Target, a winged helix-turn-helix transcriptional regulator from Pseudomonadota: MASETRLAILRMLAKPGERFAGQWSADPGETGVCMTLIAEALGVSQPTTSRHLDLLRQAGFLTVRRHHKWSYCKRDEAAIADYLTWLAAELGQ

Starting binder, a 115-residue nanobody: QLQLVESGGGLVQAGGSMRLSCAASRNIKYYFVGWHRQAPGKQRELVAKINRKETDYADSVKGRFTISRDNTKNTVYLQMNSLKVEDTAVYYCAASNILLLNYYWGQGTQVTVSS

The predicted pose of the binder on its target:
């Protein structure tokens, strides 16, 4: 459940220019996706979304950028690729 | 699969210092690692946690305890200074991966602070 939500966040941020093309406040690919839109896409409260995003940031999978008064989230693609390599090793691949 | 082994516990006088170690059997680069403690008759509580770079502490230990990690040795440490009798507890190392729902505990190490 909790990890499913965090995986869903990573999936929805994979192609932000397509998935969040309607974001008017900043370019979703360049600046990132606003926390409010992520919460709407998940169908959960903003505080709950914020906790998931912070865990992903602490793990190194997201960067969070303040732009004006809003927080924008981007995937760290290098970190995600490194995690997949680590996971393969843990699984004996 | 991941095994955690705590060491470094024992008897210490109040005001003293002690360093706990948590050795992991595998690479813990992507694990959040925490130290928890359970005093007799009380619930287990989080004392300190560390991810790749950030640390967080319970209010009761801030300024006295320091968590750190050495990924080359797959080991996490808890440096405990200015120990108080109320720090007496069994200390447990726990590790979790936020994407895999894996959660592992060590066996615990006793810390006893005498006055």
């Amino acid at each position: 459940m909790a990890s499913e939500t965090r995986l869903a966040i990573l999936r929805m941020l994979a192609k932000p220019g397509e998935r969040f093309a309607g974001q008017w406040s900043a370019d979703p690919g360049e600046t990132g996706v606003c926390m409010t839109l992520i919460a709407e896409a998940l169908g959960v409260s903003q505080p709950t979304t914020s906790r998931h995003l912070d865990l992903l940031r602490q793990a190194g999978f997201l960067t969070v950028r303040r732009h004006h008064k809003w927080s924008y989230c981007k995937r760290d693609e290098a970190a995600i690729a490194d995690y997949l390599t680590w996971l393969a090793a843990e699984l004996g691949q | 699969q991941l095994q955690l082994v705590e060491s470094g516990g024992g008897l210490v006088q109040a005001g003293g210092s002690m360093r706990l170690s948590c050795a992991a059997s595998r690479n813990i680069k992507y694990y959040f690692v925490g130290w928890h403690r359970q005093a007799p008759g009380k619930q287990r509580e989080l004392v300190a946690k560390i991810n790749r770079k950030e640390t967080d502490y319970a209010d009761s230990v801030k300024g006295r305890f320091t968590i750190s990690r050495d990924n080359t040795k797959n080991t996490v440490y808890l440096q405990m200074n200015s120990l108080k009798v109320e720090d007496t507890a069994v200390y447990y190392c726990a590790a979790s991966n936020i994407l895999l729902l894996n959660y592992y505990w060590g066996q615990g190490t006793q810390v006893t602070v005498s006055s």

The site was largely helical, comprising target residues near the N terminus (Met1 to Ser3, Arg6, Leu7 and Leu10), the stretch from Leu55 to Phe61, and Ala79, Asp82, Tyr83, Trp86 and Glu90. Numbering runs sequentially along each chain and follows no antibody scheme. All structures and binding effects were computed rather than measured. Each variant carried one mutation in a complementarity-determining region (CDR) of the best design so far, initially the starting nanobody, which could not be placed reliably on the target.

The first variant changed isoleucine 98 to phenylalanine in CDR3, where no contacts could yet be assigned. It was predicted to perform worse against the target than the starting design. Its placement was also uncertain, leaving the cost of the aromatic ring unexplained.

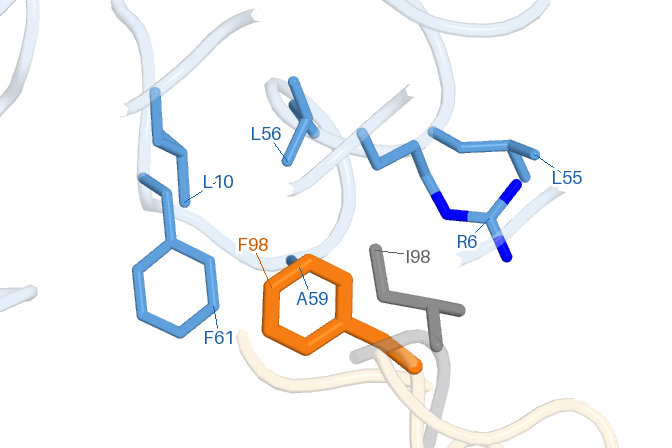
Isoleucine 98 to phenylalanine, with the old side chain in gray, the new one in orange, and target residues including Arg6, Leu55 and Phe61 in blue. These views use one predicted model apiece and draw its polar contacts as dashes; the text follows the consensus of the predictions, so the two can differ.

Mutating isoleucine 98 to glutamine put a polar amide at the same position. Predicted affinity fell below that of the starting design. No dependable binding mode emerged to suggest why, and Ile98 was kept.

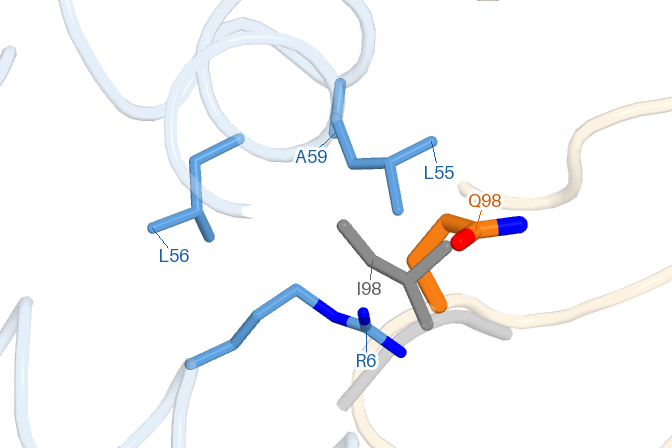
Isoleucine 98 to glutamine, with target Arg6, Leu55, Leu56 and Ala59.

In CDR1, phenylalanine 32 to lysine replaced a ring of unknown contacts with a flexible, positively charged chain. If tested, this variant would be expected to come out behind the starting design. Its interface remained unresolved.

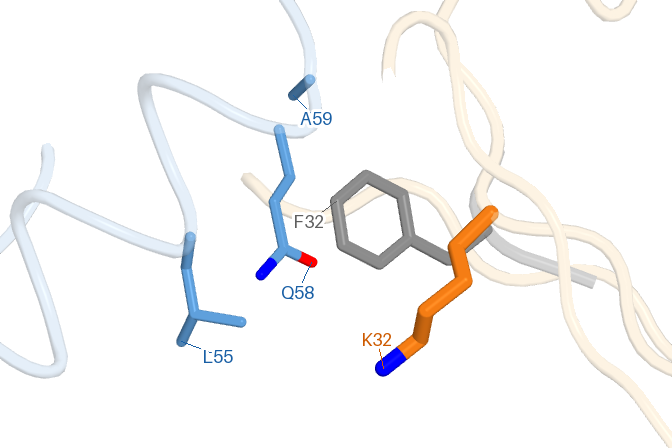
Phenylalanine 32 to lysine, with target Leu55, Gln58 and Ala59.

Tyrosine 30 to arginine exchanged another CDR1 ring, likewise without assigned partners, for a positive charge. The complex was predicted to be less tight than the starting one. The model was again too uncertain to supply a structural reason.

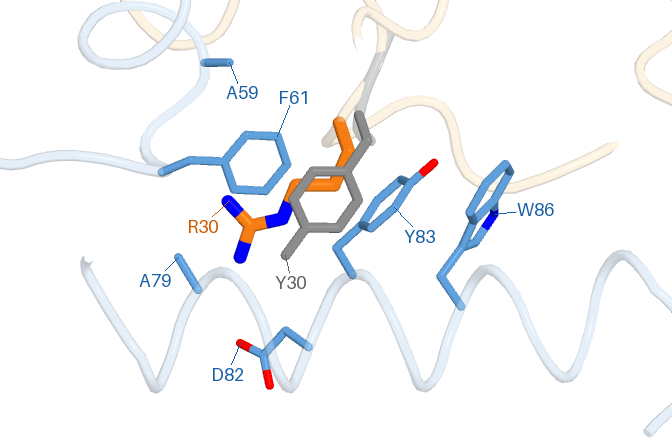
Tyrosine 30 to arginine, with target residues including Phe61, Asp82, Tyr83 and Trp86.

In CDR2, lysine 53 to valine substituted a short, branched side chain for a charged one whose contacts were undefined. This form was predicted to outperform the starting nanobody and became the best design so far. The binder now adopted a well-defined position, with Val53 against target Gln58. A compact, neutral residue may have fitted there more easily, or avoided repulsion from nearby target Arg57.

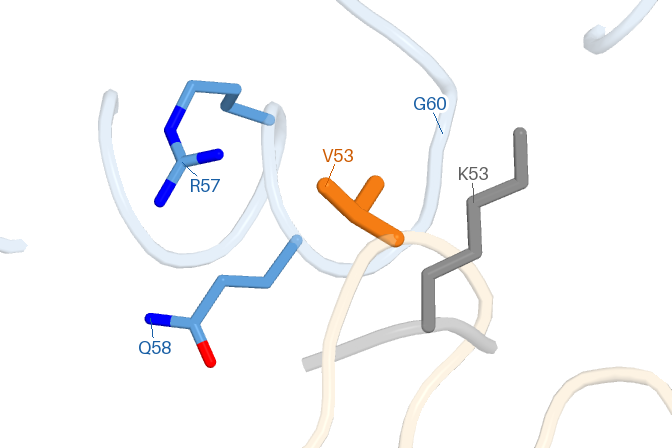
Lysine 53 to valine, with target Arg57, Gln58 and Gly60.

On this background, isoleucine 98 to valine shortened a residue that rested against target Arg6, Leu55, Leu56 and Ala59 and hydrogen-bonded to Arg6 through its backbone. Computed affinity stayed about level, and the mutation was not adopted. Val98 kept the hydrogen bond but packed only against Leu55, suggesting that the extra reach of isoleucine contributed little.

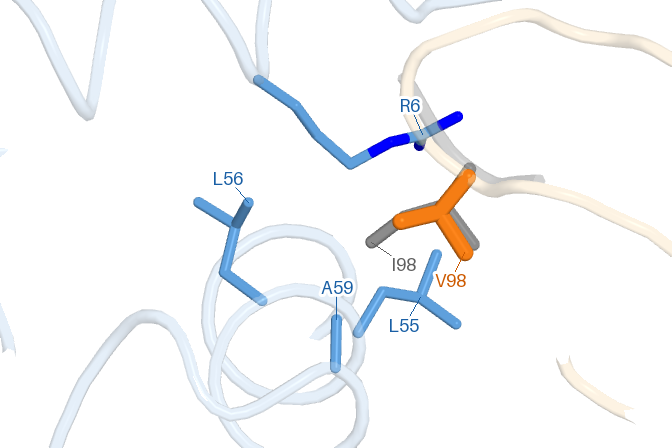
Isoleucine 98 to valine, with target Arg6, Leu55, Leu56 and Ala59.

Glutamate 54 to aspartate shortened a CDR2 side chain that formed a salt bridge with target Arg57. The variant was expected to come out level with the best design so far, and Glu54 stayed. Asp54 made the same bridge, so the charge pair apparently tolerated either length.

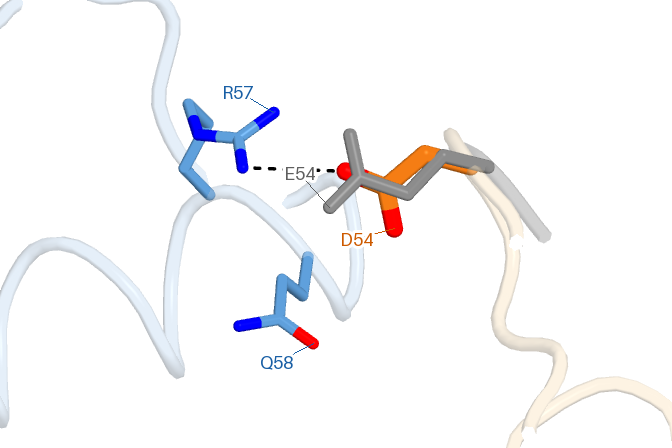
Glutamate 54 to aspartate, with target Arg57 and Gln58.

Asparagine 27 to glutamine added a methylene to a CDR1 residue that lay against target Trp86 and hydrogen-bonded to it. Modelled binding was far weaker than for the best design so far. The nanobody could no longer be placed with confidence. The amide may have needed the exact reach of asparagine, although no reliable contacts were available to support this.

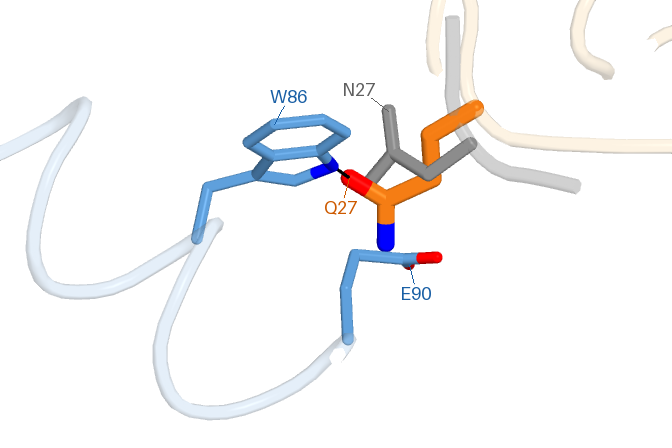
Asparagine 27 to glutamine, with target Trp86 and Glu90.

Asparagine 51 to threonine altered a CDR2 residue that touched target Gln58 and formed a hydrogen bond with it. This form was predicted to perform better than the best design so far and was carried forward with Val53. Thr51 still lay against Gln58, but its hydrogen bond went to that residue's backbone. Because a backbone is less mobile than a glutamine side chain, it plausibly offered a firmer anchor.

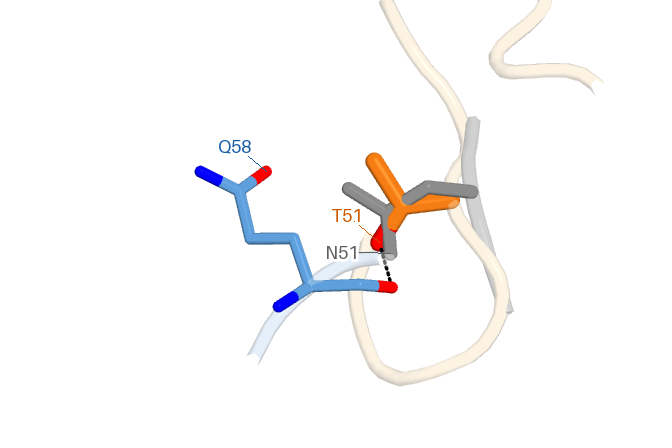
Asparagine 51 to threonine, with target Gln58.

Lysine 29 to isoleucine placed a hydrophobic residue where CDR1 had formed a salt bridge with target Asp82. Predicted affinity sank below that of the best design so far. Ile29 only grazed target Trp86. Binder Asn27 also lost its hydrogen bond to Trp86, and binder Tyr30 lost its packing with target Phe61 and its hydrogen bond to Asp82. The salt bridge may therefore have helped seat the whole loop.

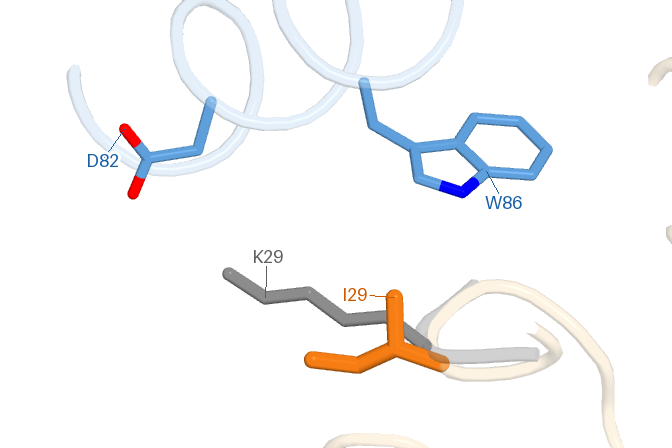
Lysine 29 to isoleucine, with target Asp82 and Trp86.

In CDR3, leucine 99 to histidine changed a residue nestled among target Leu7, Phe61 and Tyr83. In a test, this variant would be expected to trail the best design so far. His99 instead touched target Ser3 and made a backbone hydrogen bond to target Arg6, while binder Leu101 lost contact with Ser3. The polar ring was probably a poor match for the hydrophobic patch that leucine had covered.

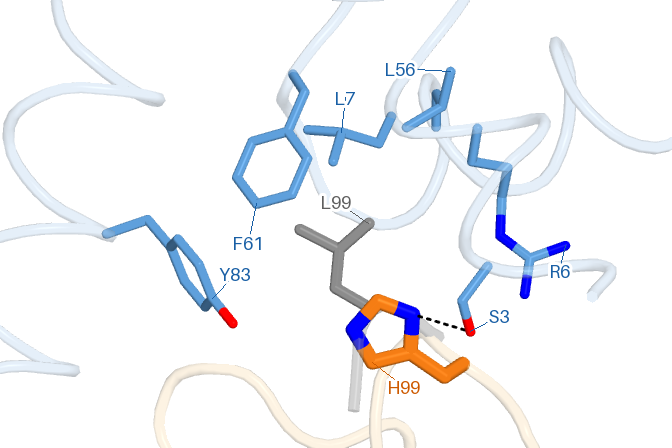
Leucine 99 to histidine, with target residues including Ser3, Arg6, Leu7, Phe61 and Tyr83.

Tyrosine 30 to phenylalanine removed the hydroxyl from a residue that contacted target Phe61, Asp82, Tyr83 and Trp86 and hydrogen-bonded to Asp82 and the Tyr83 backbone. The variant was predicted to bind about as tightly as the best design so far, which kept Tyr30. Phe30 preserved the packing without either hydrogen bond, implying that the ring mattered more than the hydroxyl.

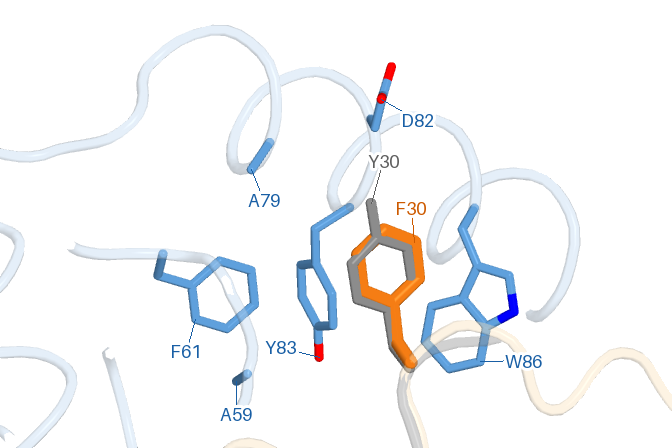
Tyrosine 30 to phenylalanine, with target residues including Phe61, Asp82, Tyr83 and Trp86.

Isoleucine 98 to valine was repeated with Thr51 present, Ile98 still contacting target Arg6, Leu55, Leu56 and Ala59. Computed performance was on a par with the best design so far, which was unchanged. Val98 kept the backbone hydrogen bond to Arg6 and packed against Arg6 and Leu55, while binder Leu99 reached target Leu10. Small losses and gains in packing may have balanced.

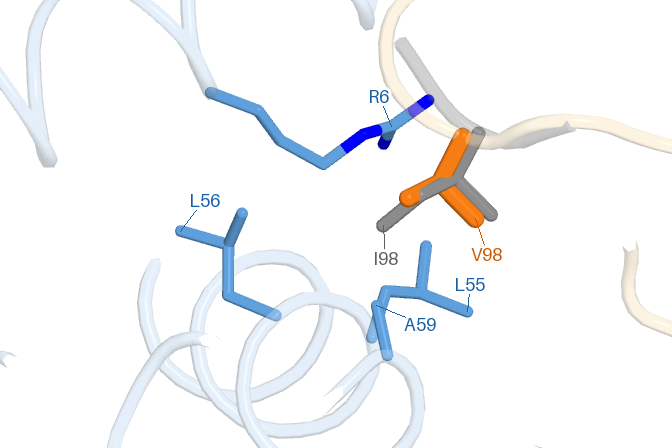
Isoleucine 98 to valine, with target Arg6, Leu55, Leu56 and Ala59.

Leucine 99 to glutamine introduced an amide at the contact with target Leu7, Phe61 and Tyr83. Modelled affinity dropped below that of the best design so far. Gln99 hydrogen-bonded to Tyr83 but gave up the packing, and binder Leu101 again parted from target Ser3. As with histidine, a new hydrogen bond apparently could not repay the loss of hydrophobic contact.

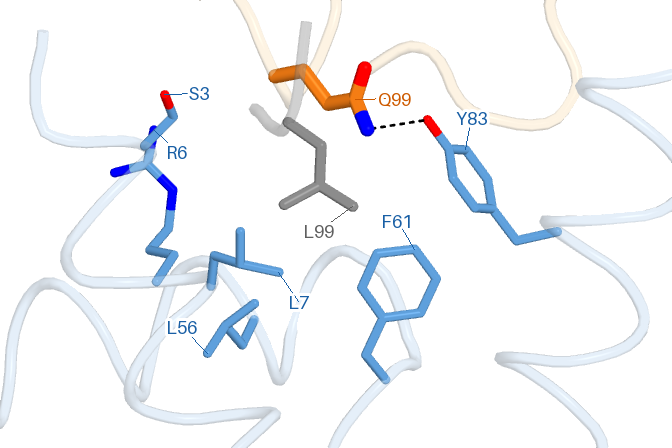
Leucine 99 to glutamine, with target residues including Leu7, Phe61 and Tyr83.

Asparagine 27 to tyrosine put a large ring in place of the amide that touched and hydrogen-bonded to target Trp86. The variant was expected to fall behind the best design so far. Tyr27 lay against Trp86 without the hydrogen bond, and binder Arg52 gained contact with target Ala79. Together with the glutamine result, this suggested a preference for a short hydrogen-bonding side chain.

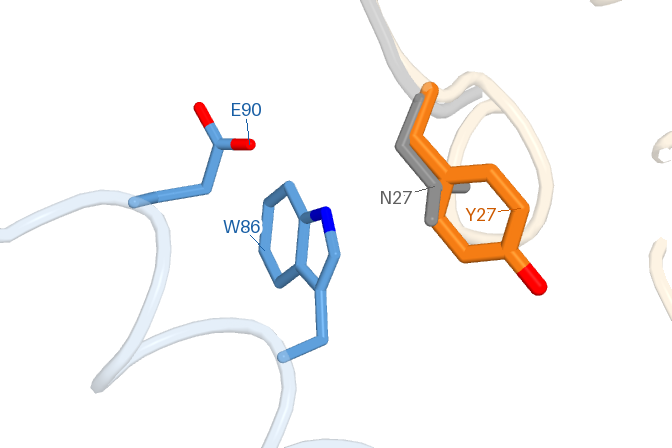
Asparagine 27 to tyrosine, with target Trp86 and Glu90.

Leucine 101 to aspartate introduced a negative charge at a CDR3 position that had touched only target Ser3. The complex was predicted to be far tighter, and this variant became the best design so far. Asp101 formed a salt bridge with target Arg6, hydrogen-bonded to both the side chain and backbone of Ser3, and packed against target Met1 and Ser3. Elsewhere, binder Val53 gained a backbone-to-backbone hydrogen bond with target Gln58, and binder Leu99 reached target Leu10. The carboxylate probably suited this spot because the start of a helix exposes backbone amides, here beside a hydroxyl and a positive charge that leucine could not pair with.

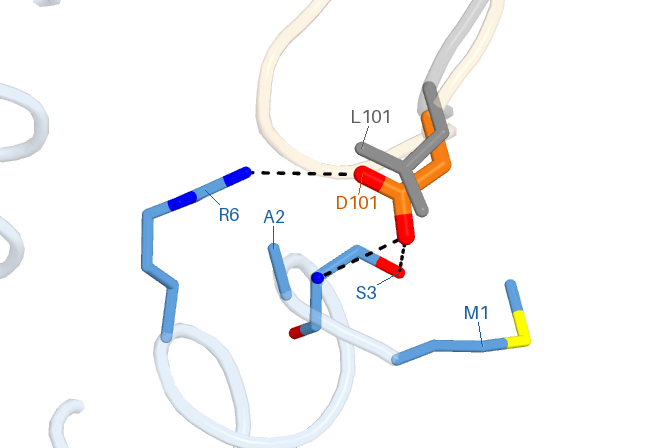
Leucine 101 to aspartate, with target Met1, Ala2, Ser3 and Arg6.

With Asp101 in place, isoleucine 98 to valine again trimmed the residue lying against target Arg6, Leu55, Leu56 and Ala59. This form was predicted to perform much like the best design so far, and Ile98 was retained. Val98 kept the backbone hydrogen bond to Arg6 and the packing with Arg6 and Leu55, which appeared sufficient.

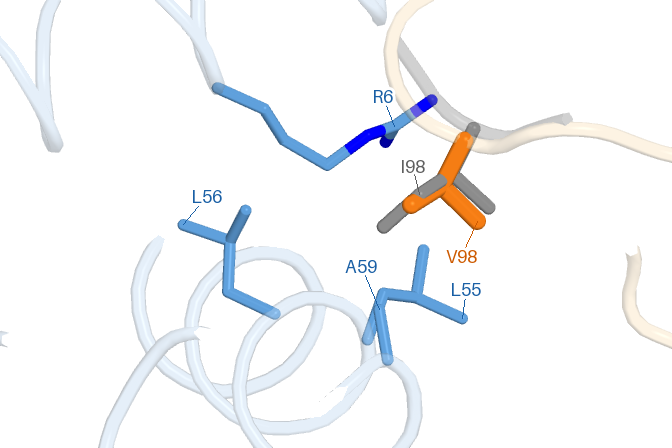
Isoleucine 98 to valine, with target Arg6, Leu55, Leu56 and Ala59.

The best design overall combined lysine 53 to valine, asparagine 51 to threonine and leucine 101 to aspartate. It had a confidently modelled interface and was predicted to bind far better than the starting nanobody.

Final sequence: QLQLVESGGGLVQAGGSMRLSCAASRNIKYYFVGWHRQAPGKQRELVAKITRVETDYADSVKGRFTISRDNTKNTVYLQMNSLKVEDTAVYYCAASNILLDNYYWGQGTQVTVSS

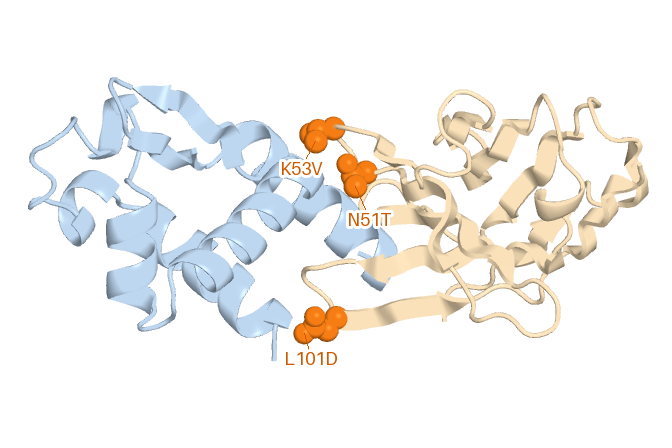
The final complex, with the target in pale blue, the binder in pale orange, and binder side chains Thr51, Val53 and Asp101 as orange spheres.

Taken together, the predictions favored a binder that combined hydrophobic packing with matched charges across all three CDRs. In CDR3, they favored aspartate at position 101 for target Ser3 and Arg6, leucine at 99 for the patch formed by target Leu7, Leu10, Phe61 and Tyr83, and either isoleucine or valine at 98. In CDR2, compact threonine and valine at 51 and 53 suited target Gln58, and either acidic residue at 54 paired with target Arg57. In CDR1, they favored asparagine at 27 for target Trp86, lysine at 29 for target Asp82, and tyrosine or phenylalanine at 30. Binder Phe32 covered target Leu55, Gln58 and Ala59, and binder Arg26, which was never varied, formed a salt bridge with target Glu90.

The predictions argued against polar replacements at binder position 99, larger side chains at 27, loss of the positive charge at 29, and keeping lysine at 53. On evidence only from uncertainly placed designs, they also disfavored basic residues in place of the rings at 30 and 32, and phenylalanine or glutamine at 98.